Scientist: The target is a mechanosensitive ion channel family protein from Planctomycetota: MKQEEIINLVQQKLDMHQPKDYRLDVEPRSVRQEQDWWFVGVKPSTAGIRRYSYYDVMAQVSREIEDQCGVNITLVPPPSGVRRKD

The starting antibody Fv, numbered sequentially along each chain, is: VH: QVQLVQSGAEVKKPGASVKVSCKASGYTPFVLYMHWVRQAPGQGLEWMGEISRFFGDTNYNEKFNTRVTMTRDTSTSTVYMELSSLRSEDTAVYYCVLESAGSYNYSFDYWGQGTTVTVSS VL: DIQLTQSPSFLSASVGDRVTITCSASTSDVGLEWYQQKPGKAPKLLIYTNSKLHSGVPSRFSGSGSGTEFTLTISSLQPEDFATYYCHQNFDTPLTFGQGTKLEIK

Structure prediction before any mutation:
């Protein structure tokens, strides 16, 4: 499966489980494959959202992708309390 | 299965720098962040900072901001913590700690064995 | 910064006792963890997300609490439970630990 397909798949699944007060979006620059595993960066739309607050959403998305598509995937949040500058 | 193996003990003089390594071995597809936590003799635990193992993003405790640097080498599954301008109060055991997504819990599941750094004149 | 304050700092107890250690957080809705540390060893995760038991941890350990007040309970103290216990928050940086509770043999 190609990187662009993984990004679209993850974003599609995130969109099914979005939090009430903010969004979780794939960080396209933070995608990496090691062997059979994909690592996909995910970022909240709003400043000050701590990654603990959305761990359950990320875990659910990872589980659904693995169960439904047979893709090994780990969603990676940004560092706590710090916004990444692009 | 996951093991964190740290570099050996260091003895340093005030003003020097120390660089501690932490190598992750075993199957590690769920390794997200490597944290560094230190413990001075007879004291509690102090978080120093974190680095994303795969993306290299860092976040440091402001107490150490200009003195600590964390880097990684993804080809060897190794993370490094460098502490500069050492003082006697930096004498401590330094732990690397894995934050993993395995079993869908984001917690400090695996700890390295610790690296003792002694700063004395 | 989120401060975590443990109570008591020291506790003497006998094998078979029920032991309770508390942790107060300076802000609400933290996901609280509990760690056990024995001398010369790295801390070991016991409880995560306030009340969830980590794999391989004996069922005599339990965690409870919400908001700002949390407890770790050992229902029947065993000889191997004499250690220092730390609460920890992974909610906001800097990540912080309680000052520790040393549990000693009476």
């Amino acid at each position: 499966m190609k990187q662009e397909e993984i990004i679209n798949l993850v974003q599609q699944k995130l969109d099914m489980h979005q939090p009430k007060d903010y969004r979780l979006d794939v960080e396209p620059r933070s995608v990496r494959q090691e062997q059979d595993w994909w690592f996909v960066g995910v970022k909240p739309s709003t400043a000050g959202i701590r990654r603990y607050s959305y761990y359950d959403v990320m875990a659910q998305v990872s589980r659904e992708i693995e169960d439904q598509c047979g893709v090994n995937i780990t969603l990676v949040p940004p560092p706590s309390g710090v916004r990444r500058k692009d | 299965q996951v093991q964190l193996v740290q570099s050996g003990a260091e003895v340093k003089k005030p003003g020097a720098s120390v660089k501690v390594s932490c190598k992750a071995s075993g199957y590690t597809p769920f390794v997200l962040y490597m944290h560094w936590v230190r413990q001075a003799p007879g004291q509690g635990l102090e978080w120093m900072g974190e680095i994303s193992r795969f993306f290299g993003d860092t976040n440091y405790n402001e107490k150490f901001n200009t003195r600590v640097t964390m880097t990684r080498d993804t080809s060897t599954s190794t993370v490094y913590m460098e502490l500069s301008s050492l003082r006697s109060e930096d004498t401590a055991v330094y732990y690397c700690v894995l934050e993993s997504a395995g079993s869908y819990n984001y917690s400090f599941d695996y700890w390295g064995q610790g690296t003792t750094v002694t700063v004395s004149s | 910064d989120i401060q975590l304050t443990q109570s008591p700092s020291f506790l003497s107890a006998s094998v078979g006792d029920r032991v309770t250690i508390t942790c107060s957080a300076s802000t609400s809705d933290v996901g609280l963890e509990w760690y056990q540390q024995k001398p010369g060893k790295a801390p070991k995760l016991l409880i995560y997300t306030n009340s969830k038991l980590h794999s391989g941890v004996p069922s005599r350990f339990s965690g409870s609490g919400s908001g700002t007040e949390f407890t770790l309970t050992i229902s029947s103290l065993q000889p191997e439970d004499f250690a220092t216990y730390y609460c920890h928050q992974n909610f906001d940086t800097p990540l912080t630990f309680g000052q520790g509770t040393k549990l000693e043999i009476k």

All structures and binding outcomes here are computed rather than measured.

The first step pairs heavy-chain Y104->G with light-chain G31->Y. Is predicted binding up, down or flat?

Colleague: Flat, so the starting design remains the incumbent, the one each new step builds on. Heavy-chain Y104 lies against target A59 and R63, whereas glycine only grazes target Y55 and D56. Light-chain Y31 reaches target Y52, where glycine had no stable contact. A loss and a gain may cancel.

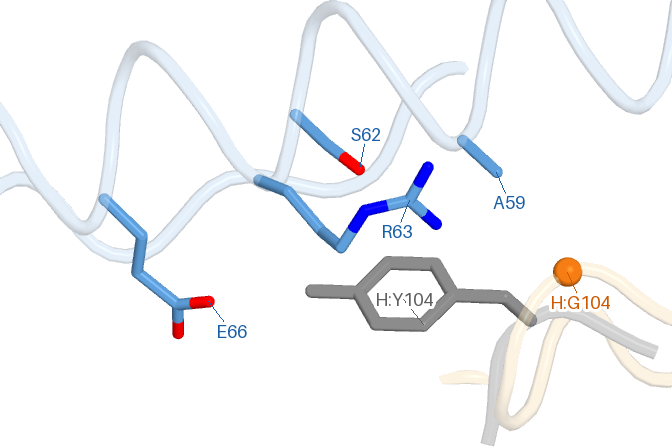
Heavy-chain Y104->G, with the old side chain gray, the new residue orange, and target A59, S62, R63 and E66 blue. Here and below, any dashes link polar atoms that lie close in one sampled model; only those that persist from model to model count as bonds in the text.

Scientist: Would heavy-chain L32->R with light-chain G31->W hurt binding?

Colleague: Yes, it's predicted to hurt, and both are dropped. Heavy-chain L32 lightly touches target T74 through P77, a mostly nonpolar stretch that may disfavor a charge. The variant cannot be placed reliably, however, and the bulky tryptophan could also be responsible.

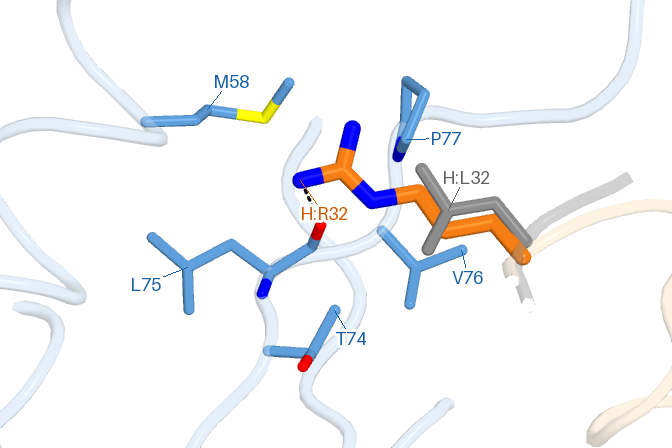
Heavy-chain L32->R beside target M58 and T74 through P77.

Scientist: What are light-chain F91->A and D92->W likely to do to binding?

Colleague: Likely nothing, so the incumbent stays. Alanine reduces light-chain F91's packing against target Y52 to a glancing touch. Tryptophan keeps the aspartate's contact with target R50 and adds G48, V82 and R83, perhaps compensating.

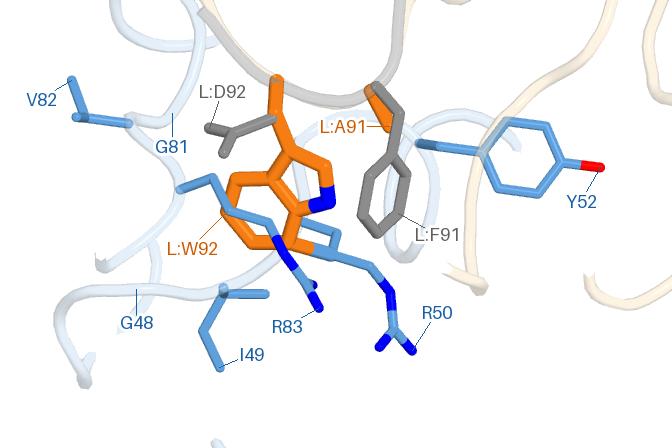
Light-chain F91->A and D92->W near target G48, R50, Y52, V82 and R83.

Scientist: How should heavy-chain D57->S with E99->G rank against the incumbent?

Colleague: Below it in predicted binding, so neither is kept. Heavy-chain D57 rests on target P79, while heavy-chain E99 forms a salt bridge with target R51 and a hydrogen bond with target Y55. Losing those bonds is a plausible cause, but the replacements come together and the variant's pose is uncertain.

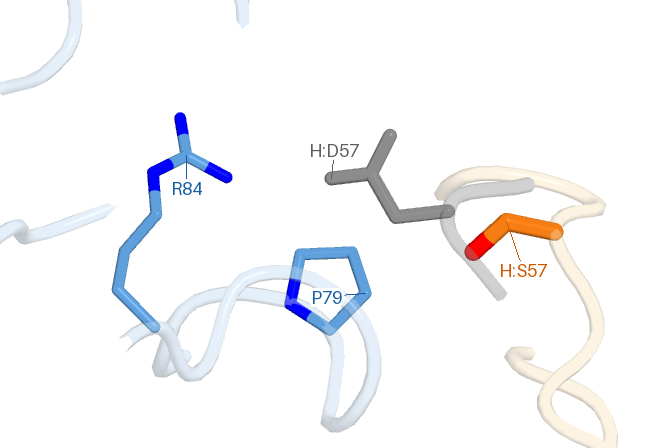
Heavy-chain D57->S near target P79 and R84.

Scientist: Does heavy-chain F30->S gain or lose affinity?

Colleague: Neither; modelled affinity is about the same, and phenylalanine stays. Both side chains merely brush target T74, suggesting that the ring contributes little in this pose.

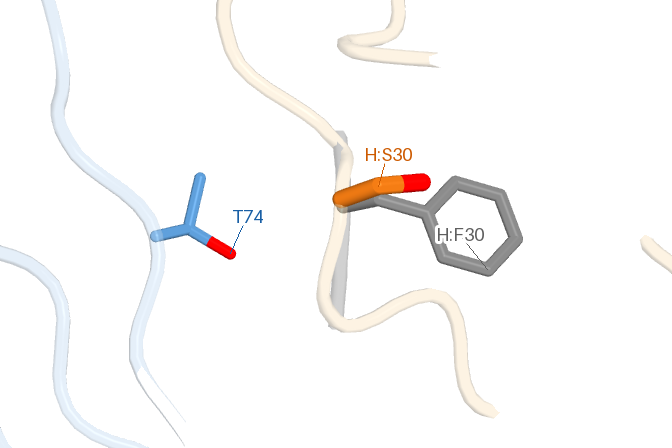
Heavy-chain F30->S beside target T74.

Scientist: Up, down or flat for heavy-chain P29->K with F55->Y?

Colleague: Up, by prediction, making this the incumbent. Lysine keeps proline's contact with target W37 and adds F39. The ring at heavy-chain 55 moves from target S30, F39 and V76 to V76, P78 and P79, and prolines often suit aromatic partners.

The pose also shifts: heavy-chain Y106 gains a hydrogen bond to the target L75 backbone, while heavy-chain Y33 lets go of target P77 and P79. Neither replacement can take sole credit.

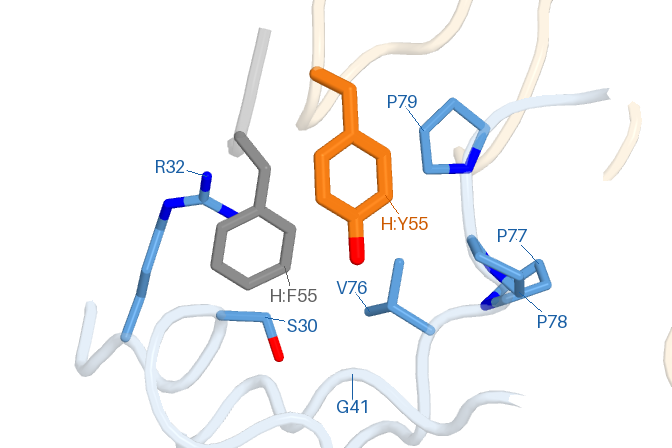
Heavy-chain F55->Y among target S30, R32, V76, P78 and P79.

Scientist: Would heavy-chain Y106->I hurt how the antibody sticks?

Colleague: Yes, it's predicted to hurt badly, so tyrosine stays. It sits against target Y55, M58 and A59 and hydrogen-bonds to the target L75 backbone. Isoleucine lacks its ring, reach and hydroxyl, which may explain the drop, though there is no dependable pose to check.

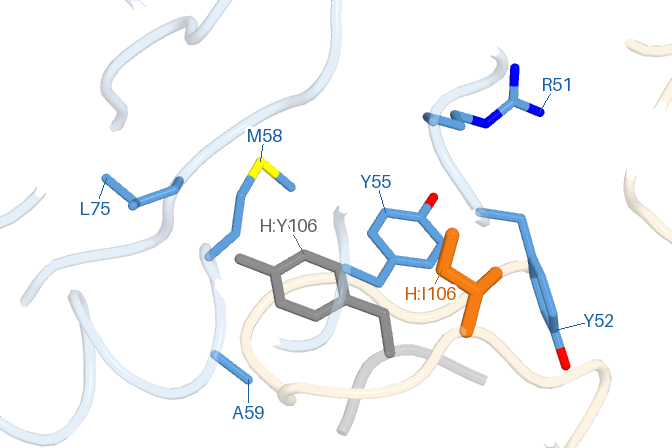
Heavy-chain Y106->I, overlaid on the incumbent's pose, with target Y55, M58, A59 and L75.

Scientist: What is heavy-chain E99->Q with light-chain N90->F likely to do?

Colleague: Likely diminish binding, so both are discarded. Glutamine has glutamate's size without its charge, and loses the salt bridge to target R51 and the hydrogen bond to target Y55. Phenylalanine retains asparagine's packing against target Y52 but loses its hydrogen bonds to target R50. New contacts elsewhere apparently cannot offset these polar losses.

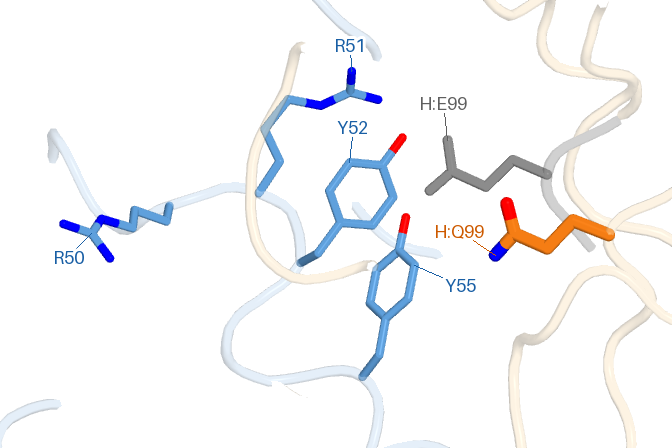
Heavy-chain E99->Q near target R50, R51, Y52 and Y55.

Scientist: Where should heavy-chain F54->V rank?

Colleague: Far above the incumbent in predicted binding, and it takes over. Valine still touches target R32 and F39, but gives up target V76 and a backbone hydrogen bond to target R32.

The smaller side chain may let its neighbors settle: heavy-chain R53 now meets target F39, heavy-chain Y33 regains target P77, and heavy-chain Y55 hydrogen-bonds to the target S30 backbone. Heavy-chain Y106 loses contacts, including its bond to target L75, so that bond alone seems unlikely to explain the tyrosine's value.

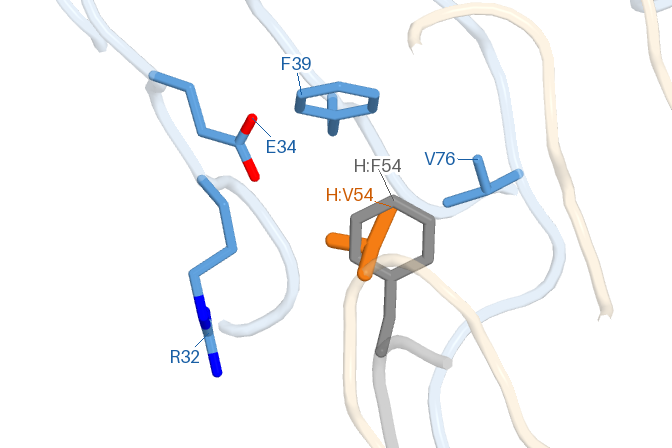
Heavy-chain F54->V beside target R32, E34, F39 and V76.

Scientist: Does heavy-chain L32->W with E99->Y gain or lose affinity?

Colleague: It loses a great deal of predicted affinity and is set aside. Tryptophan extends leucine's contacts with target Y55 and V76 to M58 and P77, but tyrosine only skims target Y52, forfeiting glutamate's bonds to target R51 and Y55. The pose moves, and heavy-chain R53 loses its salt bridge to target E34. Added bulk, lost charge or both could be responsible.

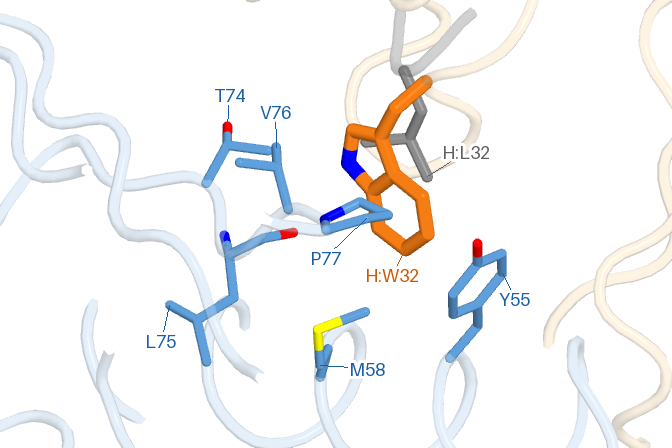
Heavy-chain L32->W among target Y55, M58, V76 and P77.

Scientist: Does heavy-chain F30->K with light-chain G31->Y send binding up, down or leave it flat?

Colleague: Up in the predictions, and both carry forward. Lysine preserves phenylalanine's packing against target W37, adding a salt bridge to target E66 and a hydrogen bond to the target I73 backbone. Its hydrocarbon stem and charged tip seem suited to this mixed surface.

Light-chain Y31 settles against target Y52 and S53, where glycine hardly reached Y52. It brought no net gain in the first step, but the partner replacement and background differ, so the credit remains unresolved.

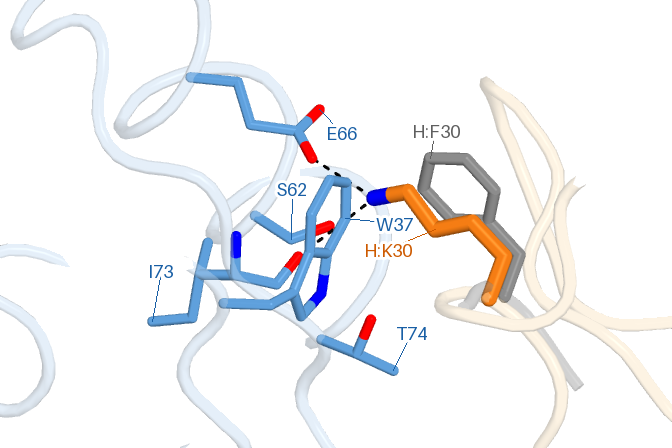
Heavy-chain F30->K near target W37, E66 and I73.

Scientist: Would light-chain F91->Y hurt binding?

Colleague: No, likely no real effect, and the incumbent stands. Either ring lies against target R50, and the hydroxyl finds no new partner. Heavy-chain Y106 loses contact with target A59 at no evident cost.

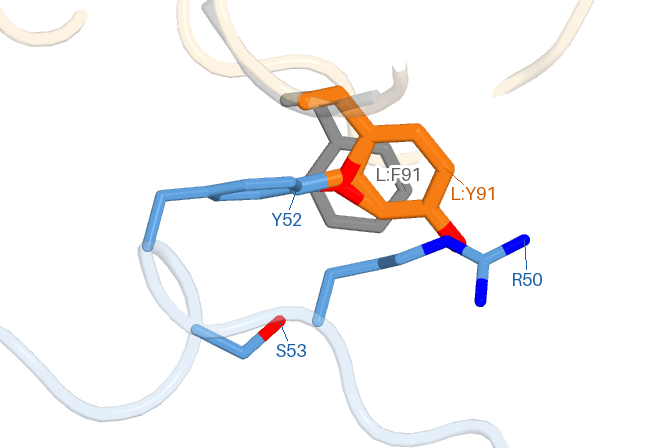
Light-chain F91->Y beside target R50, Y52 and S53.

Scientist: What are heavy-chain Y27->F and Y55->E likely to do?

Colleague: Likely weaken binding, so neither is adopted. Both rings at heavy-chain 27 touch target W37. Glutamate gains a salt bridge to target R32, but surrenders tyrosine's packing across target S30, R32, V76, P78 and P79, plus its hydrogen bond to the target S30 backbone. That trade looks the likelier cause, though it isn't isolated.

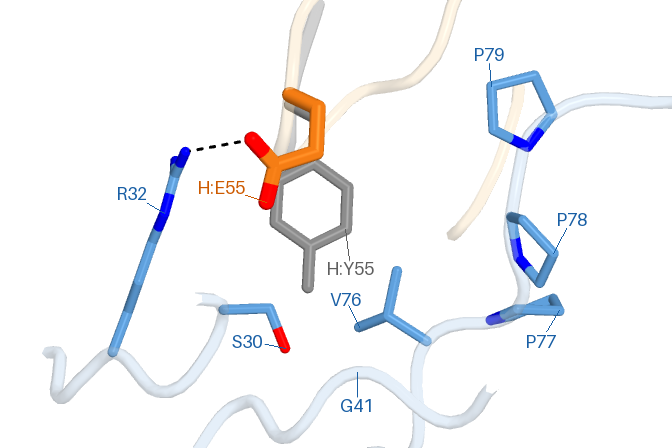
Heavy-chain Y55->E among target S30, R32, V76, P78 and P79.

Scientist: How should heavy-chain D57->T with light-chain N90->F rank?

Colleague: Level with the incumbent in computed binding, so nothing changes. Threonine rests on target P79 as aspartate does, and phenylalanine adds target Y55 to asparagine's contact with target Y52. This tolerance hints that heavy-chain E99->Q drove the earlier loss alongside light-chain N90->F, although the background has since changed.

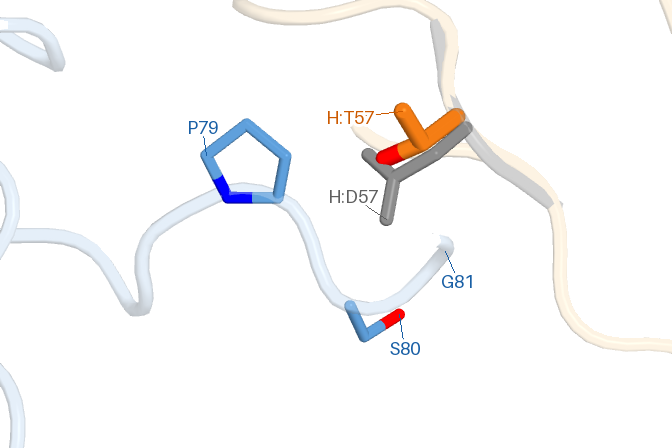
Heavy-chain D57->T near target P79, S80 and G81.

Scientist: Does heavy-chain A101->V with light-chain F91->Y gain or lose affinity?

Colleague: Neither; expected affinity is conserved, and the incumbent remains. Valine reaches target A59, where alanine had no lasting contact, and tyrosine again matches phenylalanine against target R50. The extra contact apparently adds little.

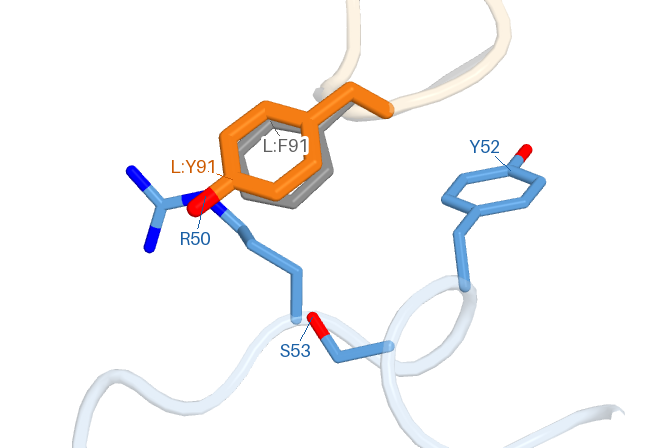
Light-chain F91->Y with target R50, Y52 and S53.

Scientist: Which design is best overall?

Colleague: The one carrying heavy-chain P29->K, F30->K, F54->V and F55->Y with light-chain G31->Y. It is predicted to bind far better than the start, with a confidently modelled interface: VH: QVQLVQSGAEVKKPGASVKVSCKASGYTKKVLYMHWVRQAPGQGLEWMGEISRVYGDTNYNEKFNTRVTMTRDTSTSTVYMELSSLRSEDTAVYYCVLESAGSYNYSFDYWGQGTTVTVSS VL: DIQLTQSPSFLSASVGDRVTITCSASTSDVYLEWYQQKPGKAPKLLIYTNSKLHSGVPSRFSGSGSGTEFTLTISSLQPEDFATYYCHQNFDTPLTFGQGTKLEIK

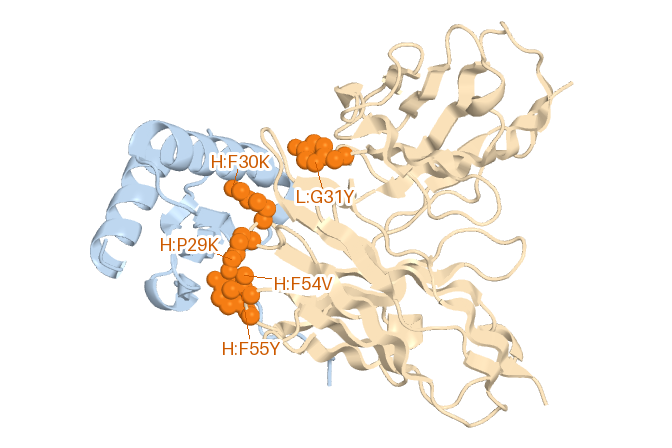
The whole final complex, with the target pale blue, the antibody pale orange and side chains that differ from the start as orange spheres.

Scientist: What does this target want from a binder?

Colleague: The predictions favor acidic side chains facing target R51, supplied by heavy-chain E50 and E99. Every variant replacing E99 fares worse, though each carries a second replacement. They favor tyrosine at heavy-chain 106 against target Y55 and A59, and at heavy-chain 55 across target V76, P78 and P79. Compact valine at heavy-chain 54, beside target R32 and F39, is the clearest individual gain.

With support only from paired replacements, they also favor lysines at heavy-chain 29 and 30, which lie against target W37 and reach target E34 and E66, and tyrosine at light-chain 31 against target Y52.

The predictions argue against isoleucine at heavy-chain 106 and, less directly, against arginine or tryptophan at heavy-chain 32 or trading heavy-chain Y55's broad packing for a salt bridge. The replacements tried at light-chain 91 and 92 and heavy-chain 101 appear tolerated, but bring no predicted gain.